# Designing an antibody Fv against a Bacillota transposase

The target is a transposase from Bacillota, possibly a single domain of it: MARRRYTKSFRKKVVDEALRPEMEGKEFLVAEKYNIRPSTVCRWMDLYLKYGETALCANAQQIYASQSKESRAYKKLETEKNKEIAELKEEVEILKKAAAFLTKIQRD

The starting Fv (chains H: and L:, each numbered sequentially; target residues carry no prefix): VH: EVQLVQSGPEVKKPGASIKVSCRASGYIFTMYGITWVRQAPGQGLEWMGWIRPYNGTTNSAQKFQGRVTMTTDTSTSTAYMEVRSLRSDDTAVYYCARNPRSSPSEYDRDYWGQGTLVTVSS VL: DIVMTQSPLSLPVTLGQPASISCRSSRGLNHGDGYNLLNWFQQRPGQSPRRLIHNASNRVSGVPDRFSGSGSRTDFTLKISRVEAEDVGVYYCMQNLEFPRTFGQGTKVEIK

Here is the predicted structure of the unmutated complex.
């Protein structure tokens, strides 16, 4: 799965739109508008709400490392694994919906 | 473990105010919104409003116009909901709930406080 | 405000049998292609509510697969394929299209 590079300015634009009051509980619609994964929008929102705007730059994790090396390493690994799991689950759901659709067509 | 622990039950007279607290733990408080819902005895759920702790952004149902104030204290990870000018029909259990992120492929569970019974009687 | 109307309001069911709850909105809850901004909640006796279904058909993590949601625009259905004793409680739909969010009246599911 290829990972796209996004500017800080673009990430901020997406996050600002996702944080609009009317988007509460439906932030995935912003992902559809910009043709990006919903998990990516959620991750950018999490970074912003946790650390603020500077968290949307490439070096955010290094900027917010303020604890022991052990604590930073554990948090980094957990974040990377949770992100990977979320992305894989999204792909599985897409494939399940595609398979269900094909099964429905075959019965019809 | 994510927990939302609400203040205890209260009895109020008509015209008084009530401020219900909702103390959050087990997560970073500013990362999730808080919804307030009430339920009159034997009745259904009623959405009251929502607040984003990060910046204090709120929205509330118009029927509570001018009577409801939602706030947060990020230093104590606590959300507050105040209802002023109480009436007998404000008697209800008041719930806080943590809003999940909305992903179409995976949706985290919501988390609810235990509820706070507010009784308004003369 | 969007009015959400549930039927039936009371649903006695036999253990092991299916149950079906209807929810109708006063306005279409569709947004763009194929999204329906409708959630389902369960409240067991004496407990706080919990979300079961989001976006009309997506089960929340940890919700048993006997629960399923369907429908579009204004007409939605929650189904329990095989009612278990723990499914007793009140079920609510809620629209998430606009503020204020609004709930249906609730459907009380009980074992006959």
């Amino acid at each position: 799965m290829a990972r796209r590079r996004y500017t800080k300015s673009f990430r901020k634009k997406v996050v600002d739109e996702a944080l609009r009051p009317e988007m509460e509980g439906k932030e995935f619609l912003v992902a559809e508008k910009y043709n990006i994964r919903p998990s990516t929008v959620c991750r950018w929102m999490d970074l912003y709400l946790k650390y603020g705007e500077t968290a949307l730059c490439a070096n955010a994790q290094q900027i917010y490392a303020s604890q022991s090396k052990e604590s930073r390493a554990y948090k980094k690994l957990e974040t990377e694994k949770n992100k990977e799991i979320a992305e894989l689950k999204e792909e599985v759901e897409i494939l399940k919906k595609a398979a269900a659709f094909l099964t429905k067509i075959q019965r019809d | 473990e994510v927990q939302l622990v609400q203040s205890g039950p209260e009895v109020k007279k008509p015209g008084a105010s009530i401020k219900v607290s909702c103390r959050a733990s087990g997560y970073i408080f500013t990362m999730y919104g808080i919804t307030w819902v009430r339920q009159a005895p034997g009745q259904g759920l009623e959405w009251m409003g929502w607040i984003r702790p990060y910046n204090g952004t709120t929205n509330s149902a118009q029927k509570f116009q001018g009577r409801v104030t939602m706030t947060t204290d990020t230093s104590t990870s606590t959300a507050y909901m105040e209802v002023r000018s109480l009436r007998s029909d404000d008697t209800a259990v008041y719930y806080c709930a943590r809003n999940p992120r909305s992903s179409p492929s995976e949706y985290d569970r919501d988390y609810w406080g235990q509820g706070t019974l507010v009784t308004v009687s003369s | 405000d969007i009015v959400m109307t549930q039927s039936p309001l009371s649903l006695p069911v036999t253990l092991g049998q299916p149950a079906s709850i209807s929810c109708r909105s006063s306005r279409g809850l569709n947004h763009g292609d194929g999204y329906n901004l409708l959630n389902w909640f369960q409240q067991r006796p004496g407990q706080s509510p919990r979300r079961l279904i989001h976006n009309a058909s997506n089960r929340v993590s940890g919700v048993p697969d006997r629960f399923s949601g369907s429908g579009s625009r204004t007409d939605f259905t929650l189904k329990i394929s095989r009612v278990e004793a723990e499914d007793v409680g009140v079920y609510y739909c809620m629209q998430n299209l606009e503020f204020p969010r609004t709930f249906g009246q609730g459907t009380k599911v009980e074992i006959k």

All structures and binding effects here are predicted by computation, and none has been measured.

## CDR-L1 and the heavy-chain contacts near Leu49

Is a first round of H:Thr57Ile, L:Gly34Arg and L:Leu37Phe beneficial, detrimental or neutral? It is predicted to be beneficial, and this design becomes the parent, the best so far, on which later rounds build. L:Leu37 meets only Lys26, whereas phenylalanine also reaches Phe28 and Leu29, plausibly covering more of this hydrophobic patch. H:Ile57 keeps the contact with Pro21, L:Arg34 finds no lasting partner, and L:His31 gains a hydrogen bond to Glu32. No mutation can be credited alone.

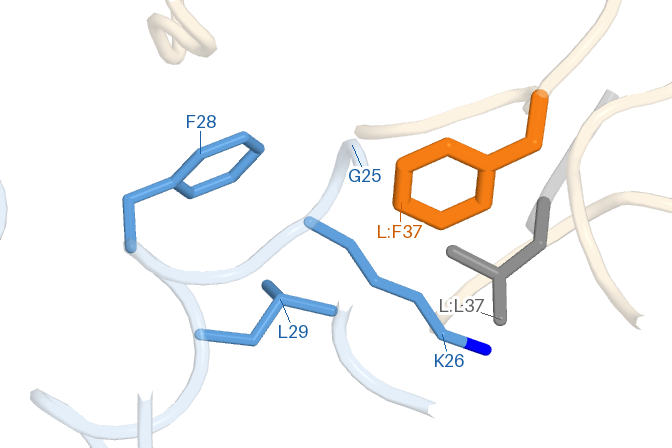
L:Leu37Phe beside Gly25, Lys26, Phe28 and Leu29, with the old side chain gray, the new one orange and target residues blue. Throughout, dashed lines are the polar contacts of just the one model drawn; only those that persist from model to model count as bonds in the text.

Imagine a binder differing from the parent only by H:Ile28Thr and H:Met31Phe: how would its affinity compare? It is expected to be lower, so the parent stays. In CDR-H1, phenylalanine covers Asp46, Leu49 and Lys50 as methionine does. The smaller, more polar threonine lets go of Lys50 and merely brushes Gln67, which may be the cost.

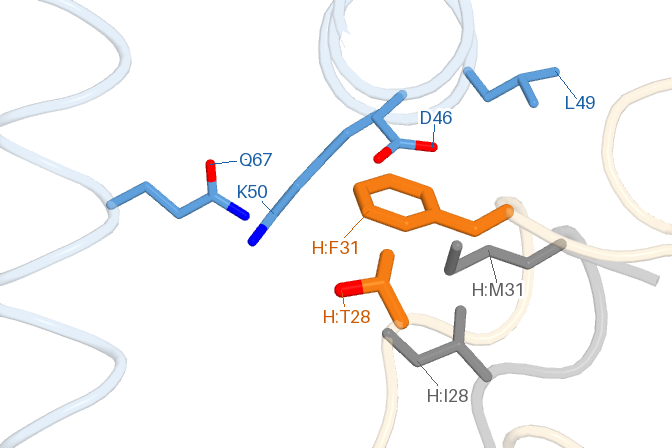
H:Met31Phe and H:Ile28Thr with Asp46, Leu49, Lys50 and Gln67.

Is the variant with H:Met31Asn, H:Arg52Pro and L:Leu97Tyr better, worse or the same? It is predicted to bind worse and is dropped. Asparagine retains only Leu49. H:Arg52, in CDR-H2, lies against Leu19 and donates a hydrogen bond to its backbone, and proline does neither. L:Tyr97 preserves the backbone bond to Lys26, so suspicion falls on the heavy chain.

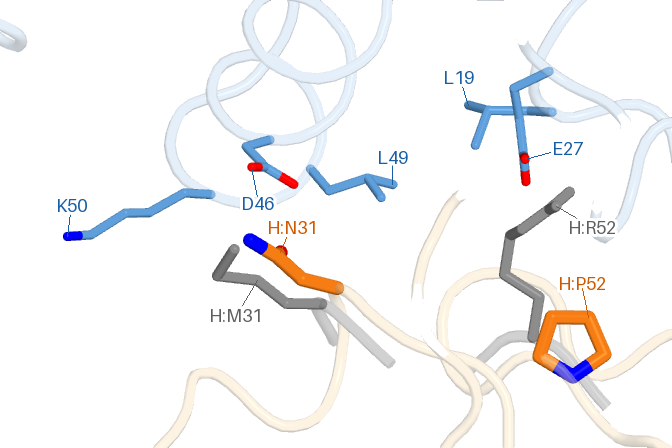
H:Met31Asn and H:Arg52Pro with Leu19, Glu27, Asp46, Leu49 and Lys50.

## Around Tyr48, Glu32 and Pro21

What effect do H:Thr30Glu, H:Tyr54Leu and L:His31Asp have on affinity? Predicted affinity falls sharply, and the parent stands. The variant cannot be placed reliably on the target, so only the old contacts offer clues. H:Thr30 hydrogen-bonds to the Leu49 backbone, H:Tyr54 rests against Tyr48 and Leu49, and L:His31 bonds to Glu32. Carboxylates are poor hydrogen-bond donors, and aspartate might also repel Glu32.

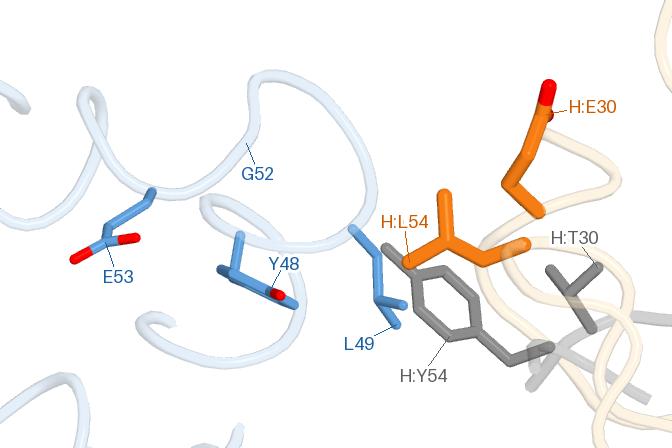
H:Tyr54Leu and H:Thr30Glu with Tyr48, Leu49, Gly52 and Glu53.

Which label fits H:Tyr54Glu with H:Ser103Pro: beneficial, detrimental or neutral? The prediction is detrimental, and neither is kept. Glutamate holds Leu49 but loses Tyr48, probably a poor substitute for a ring on this nonpolar surface. H:Pro103, like the serine, only skims the target. The binder also settles differently, bringing L:Arg101 near the similarly charged Lys26.

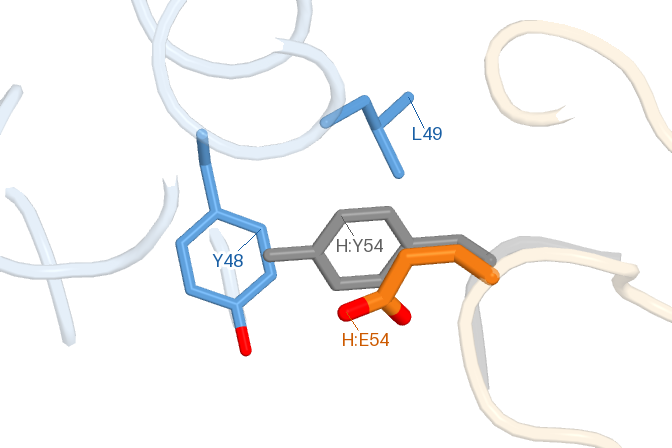
H:Tyr54Glu with Tyr48 and Leu49, the old binder overlaid on the new pose.

Suppose the parent carries L:His31Ile, L:Asn96Ser and L:Phe99Lys: how does its affinity compare? Modelled affinity is much lower, and the variant is discarded. L:Phe99, in CDR-L3, sits against Pro21 and Glu24, but lysine engages neither, despite the acid nearby. Isoleucine keeps Leu29 yet cannot hydrogen-bond to Glu32. L:96 is marginal with either residue, so the other losses probably matter more.

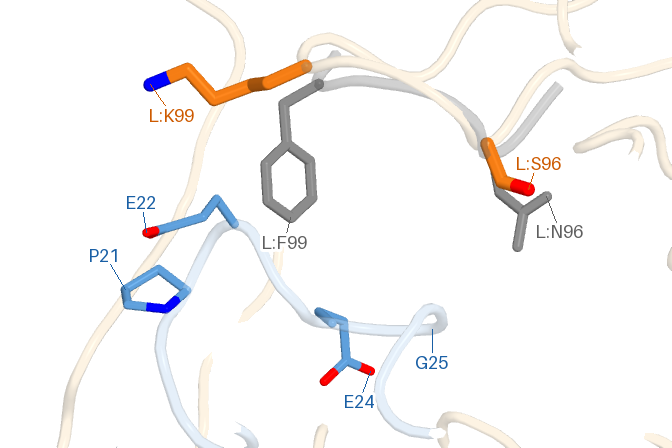
L:Phe99Lys and L:Asn96Ser with Pro21, Glu22, Glu24 and Gly25.

## The surface around Phe28

Do H:Ser102Val and L:Tyr35Gly make binding better, worse or the same? Worse, by prediction, so the parent remains. Valine still touches Gly25 from CDR-H3 but has no hydroxyl, and the hydrogen bond to Glu27 goes. Glycine removes the ring that covers Phe28 and Leu29. Either loss could explain the result.

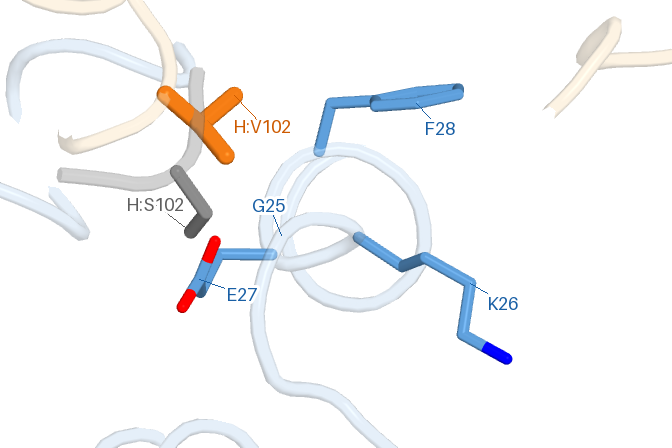
H:Ser102Val with Gly25, Lys26, Glu27 and Phe28, the old binder overlaid on the new pose.

How does affinity respond to H:Ile57Phe, H:Ser103Leu and L:Phe37Leu? It is computed to decrease, and none is adopted. H:Phe57 still meets Pro21. H:Leu103 gains Phe28 and Pro38, but neighbouring H:Pro104 loses Phe28. Restoring leucine at L:37 gives up Leu29, consistent with a ring fitting better there.

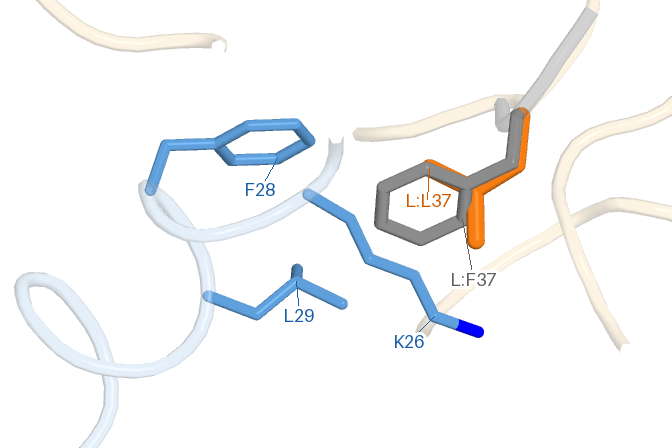
L:Phe37Leu with Lys26, Phe28 and Leu29, the old binder overlaid on the new pose.

Would you call H:Ile57Phe, L:Phe37Tyr and L:Phe99Met beneficial, detrimental or neutral? They are predicted to be strongly detrimental and are set aside. H:Phe57 and L:Tyr37 keep their predecessors' partners, while L:Met99 retains Glu24 but loses Pro21. The binder moves, and H:Pro104 leaves Phe28. The added hydroxyl may be awkward to accommodate, but the contacts do not explain so large a drop.

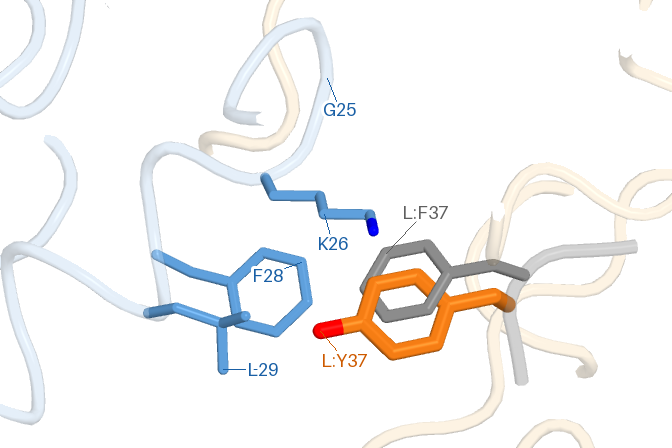
L:Phe37Tyr with Gly25, Lys26, Phe28 and Leu29.

## CDR-H1 and CDR-H3

Picture the parent with H:Thr30Lys, H:Met31Asp and L:Leu97Glu: where does its affinity lie? It is expected to be far lower, leaving the parent in place. Lysine loses the bond to the Leu49 backbone, and aspartate replaces methionine's broad contact with a negative charge beside Asp46. L:Glu97 gains a salt bridge to Lys26, apparently too little to compensate.

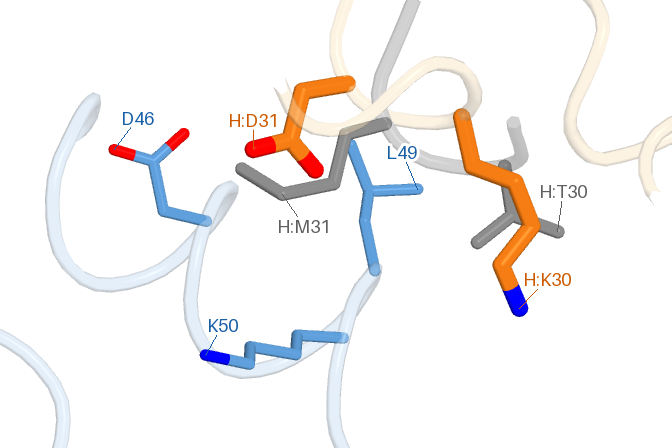
H:Met31Asp and H:Thr30Lys with Asp46, Leu49 and Lys50.

Is binding better, worse or the same with H:Ile28Asp, H:Ser102Pro and L:His31Thr? It is modelled as much worse, and nothing carries forward. Aspartate hardly reaches Lys50, despite their opposite charges. Proline fits against Gly25, Glu27 and Phe28 but cannot donate a hydrogen bond to Glu27. Threonine keeps Leu29 and loses Glu32. The added nonpolar contact seems not to repay these losses.

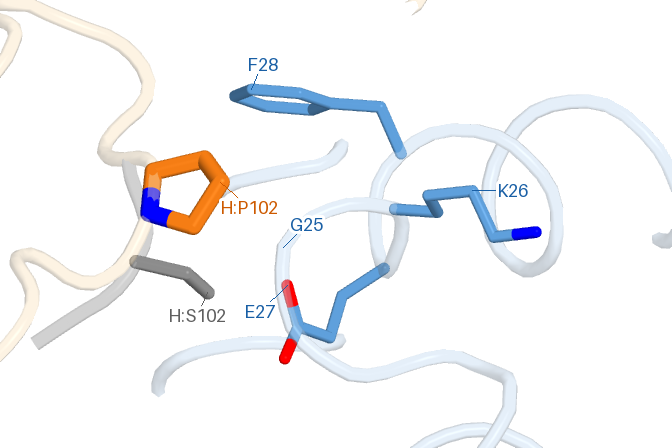
H:Ser102Pro with Gly25, Lys26, Glu27 and Phe28.

What do H:Met31Asp, H:Pro104Phe and L:Leu97Tyr do to affinity? Predicted affinity decreases steeply, so the parent holds. Aspartate only grazes Leu49 and Lys50, while L:Tyr97 keeps the backbone bond to Lys26. H:Phe104 meets Phe28 and Pro38 as proline does, but H:Ser102 loses Gly25 and Glu27, hinting that proline helps shape the loop.

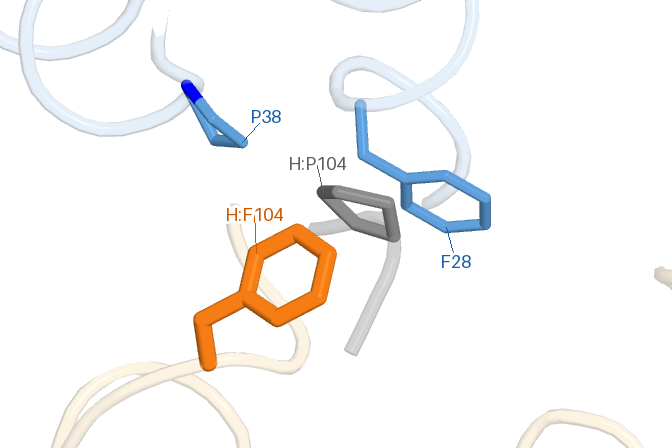
H:Pro104Phe with Phe28 and Pro38, the old binder overlaid on the new pose.

Are H:Met31Phe and H:Ser103Gly beneficial, detrimental or neutral? They are predicted to be beneficial, and this design becomes the parent. Phenylalanine preserves the contacts with Asp46, Leu49 and Lys50. Glycine scarcely touches the target, but its flexibility may let CDR-H3 resettle: H:Arg101 gains Glu27 and a hydrogen bond to the Cys42 backbone, though H:Pro104 leaves Phe28. H:Met31Phe also appears in the losing second round, so its own contribution remains uncertain.

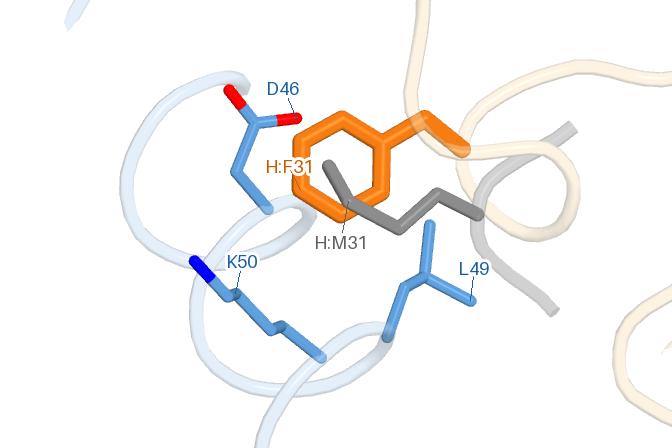
H:Met31Phe with Asp46, Leu49 and Lys50.

## CDR-H2 and CDR-H3

If a binder differs from this parent only by H:Arg52Pro, H:Tyr107Asp and L:Asn30Asp, how does its affinity compare? Computed affinity is lower, and the variant is dropped. Proline forfeits Leu19 and the salt bridge that H:Arg52 makes with Glu24 in this parent. H:Tyr107 covers Cys42 and hydrogen-bonds to Asp46, whereas aspartate engages neither. L:30 stays off the target, which points to the heavy-chain losses.

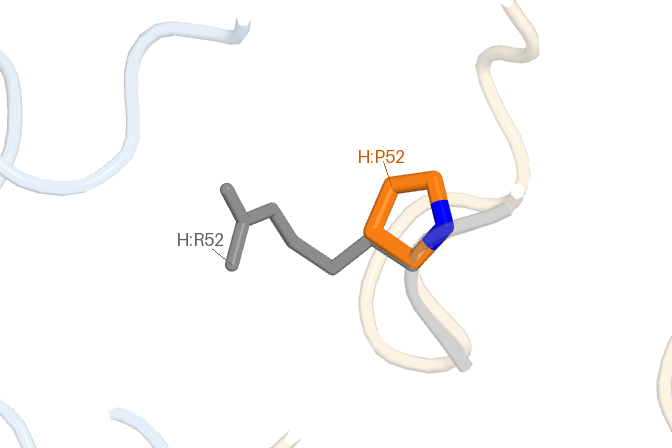
H:Arg52Pro, the old binder overlaid on the new pose, with no target residue near enough to draw.

Is the H:Ile28Ala and H:Tyr54Pro variant better, worse or the same? It is predicted to bind far worse and is not kept. Alanine falls short of Lys50, and proline loses Tyr48 and only brushes Leu49. The bond from H:Thr30 to Leu49 also disappears, suggesting that these larger side chains support this whole edge of the interface.

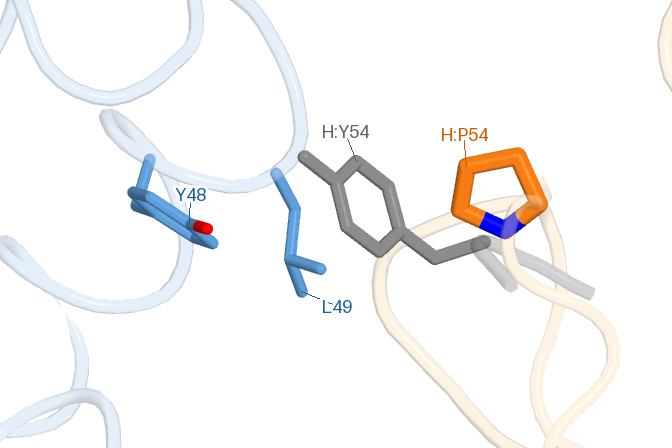
H:Tyr54Pro with Tyr48 and Leu49.

How do H:Ser102Tyr and L:Leu97Met affect affinity? It is expected to decrease, so the parent stays. H:Ser102 hydrogen-bonds to Glu27 and to the backbone of Gly25, Glu27 and Phe28. Tyrosine touches Gly25 and Phe28 but makes none of these bonds, probably because its hydroxyl sits too far out. L:Met97 keeps the backbone bond to Lys26.

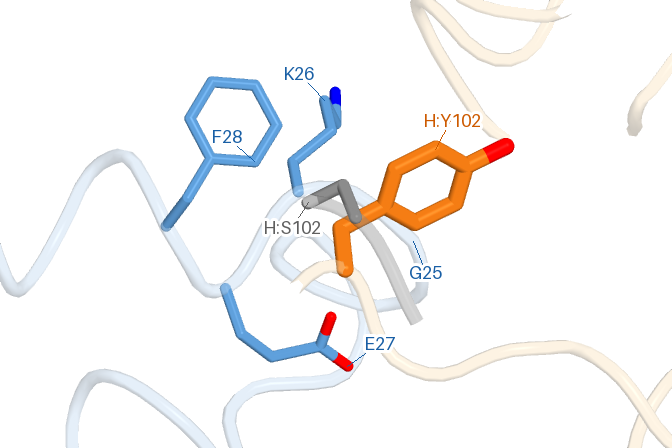
H:Ser102Tyr with Gly25, Lys26, Glu27 and Phe28, the old binder overlaid on the new pose.

## What the target wants

The best design overall carries H:Met31Phe, H:Thr57Ile, H:Ser103Gly, L:Gly34Arg and L:Leu37Phe. It is predicted to bind better than the start, with a confidently modelled interface: VH: EVQLVQSGPEVKKPGASIKVSCRASGYIFTFYGITWVRQAPGQGLEWMGWIRPYNGITNSAQKFQGRVTMTTDTSTSTAYMEVRSLRSDDTAVYYCARNPRSGPSEYDRDYWGQGTLVTVSS VL: DIVMTQSPLSLPVTLGQPASISCRSSRGLNHGDRYNFLNWFQQRPGQSPRRLIHNASNRVSGVPDRFSGSGSRTDFTLKISRVEAEDVGVYYCMQNLEFPRTFGQGTKVEIK

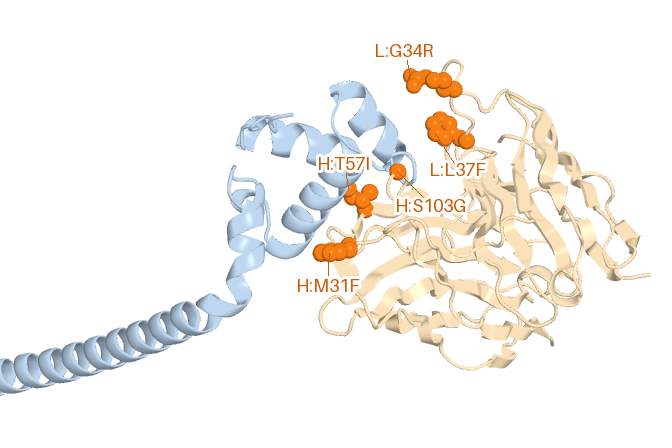
The final complex, with the target pale blue, the binder pale orange and side chains that differ from the start as orange spheres.

Every round combines mutations, so preferences at single positions are inferences. The predictions favor sizeable hydrophobic side chains along the Asp46 to Lys50 helix: isoleucine at H:28, phenylalanine or methionine at H:31, and tyrosine at H:54. They also favor L:Tyr35 and L:Phe37 over Phe28 and Leu29, and L:Phe99 against Pro21.

The polar anchors appear to need well-placed hydrogen-bond donors. Small H:Ser102 serves the Gly25 to Phe28 stretch, H:Thr30 the Leu49 backbone, and H:Arg52 both Leu19 and Glu24. H:Arg101 and H:Tyr107 engage Cys42 and Asp46, and L:Arg34 ends up in a salt bridge with Glu32. H:Trp50, H:Asn99 and L:Arg101 also bond to Glu24 but remain untested. Glycine at H:103 beside proline at H:104 seems to suit the loop.

The predictions argue against acidic residues at H:28, H:31, H:54 and H:107, proline at H:52, H:54 and H:102, bulk at H:102, and replacing L:His31 or L:Phe99. Above all, they favor keeping these hydrogen bonds and aromatic contacts over trading them for a new salt bridge or extra nonpolar contact.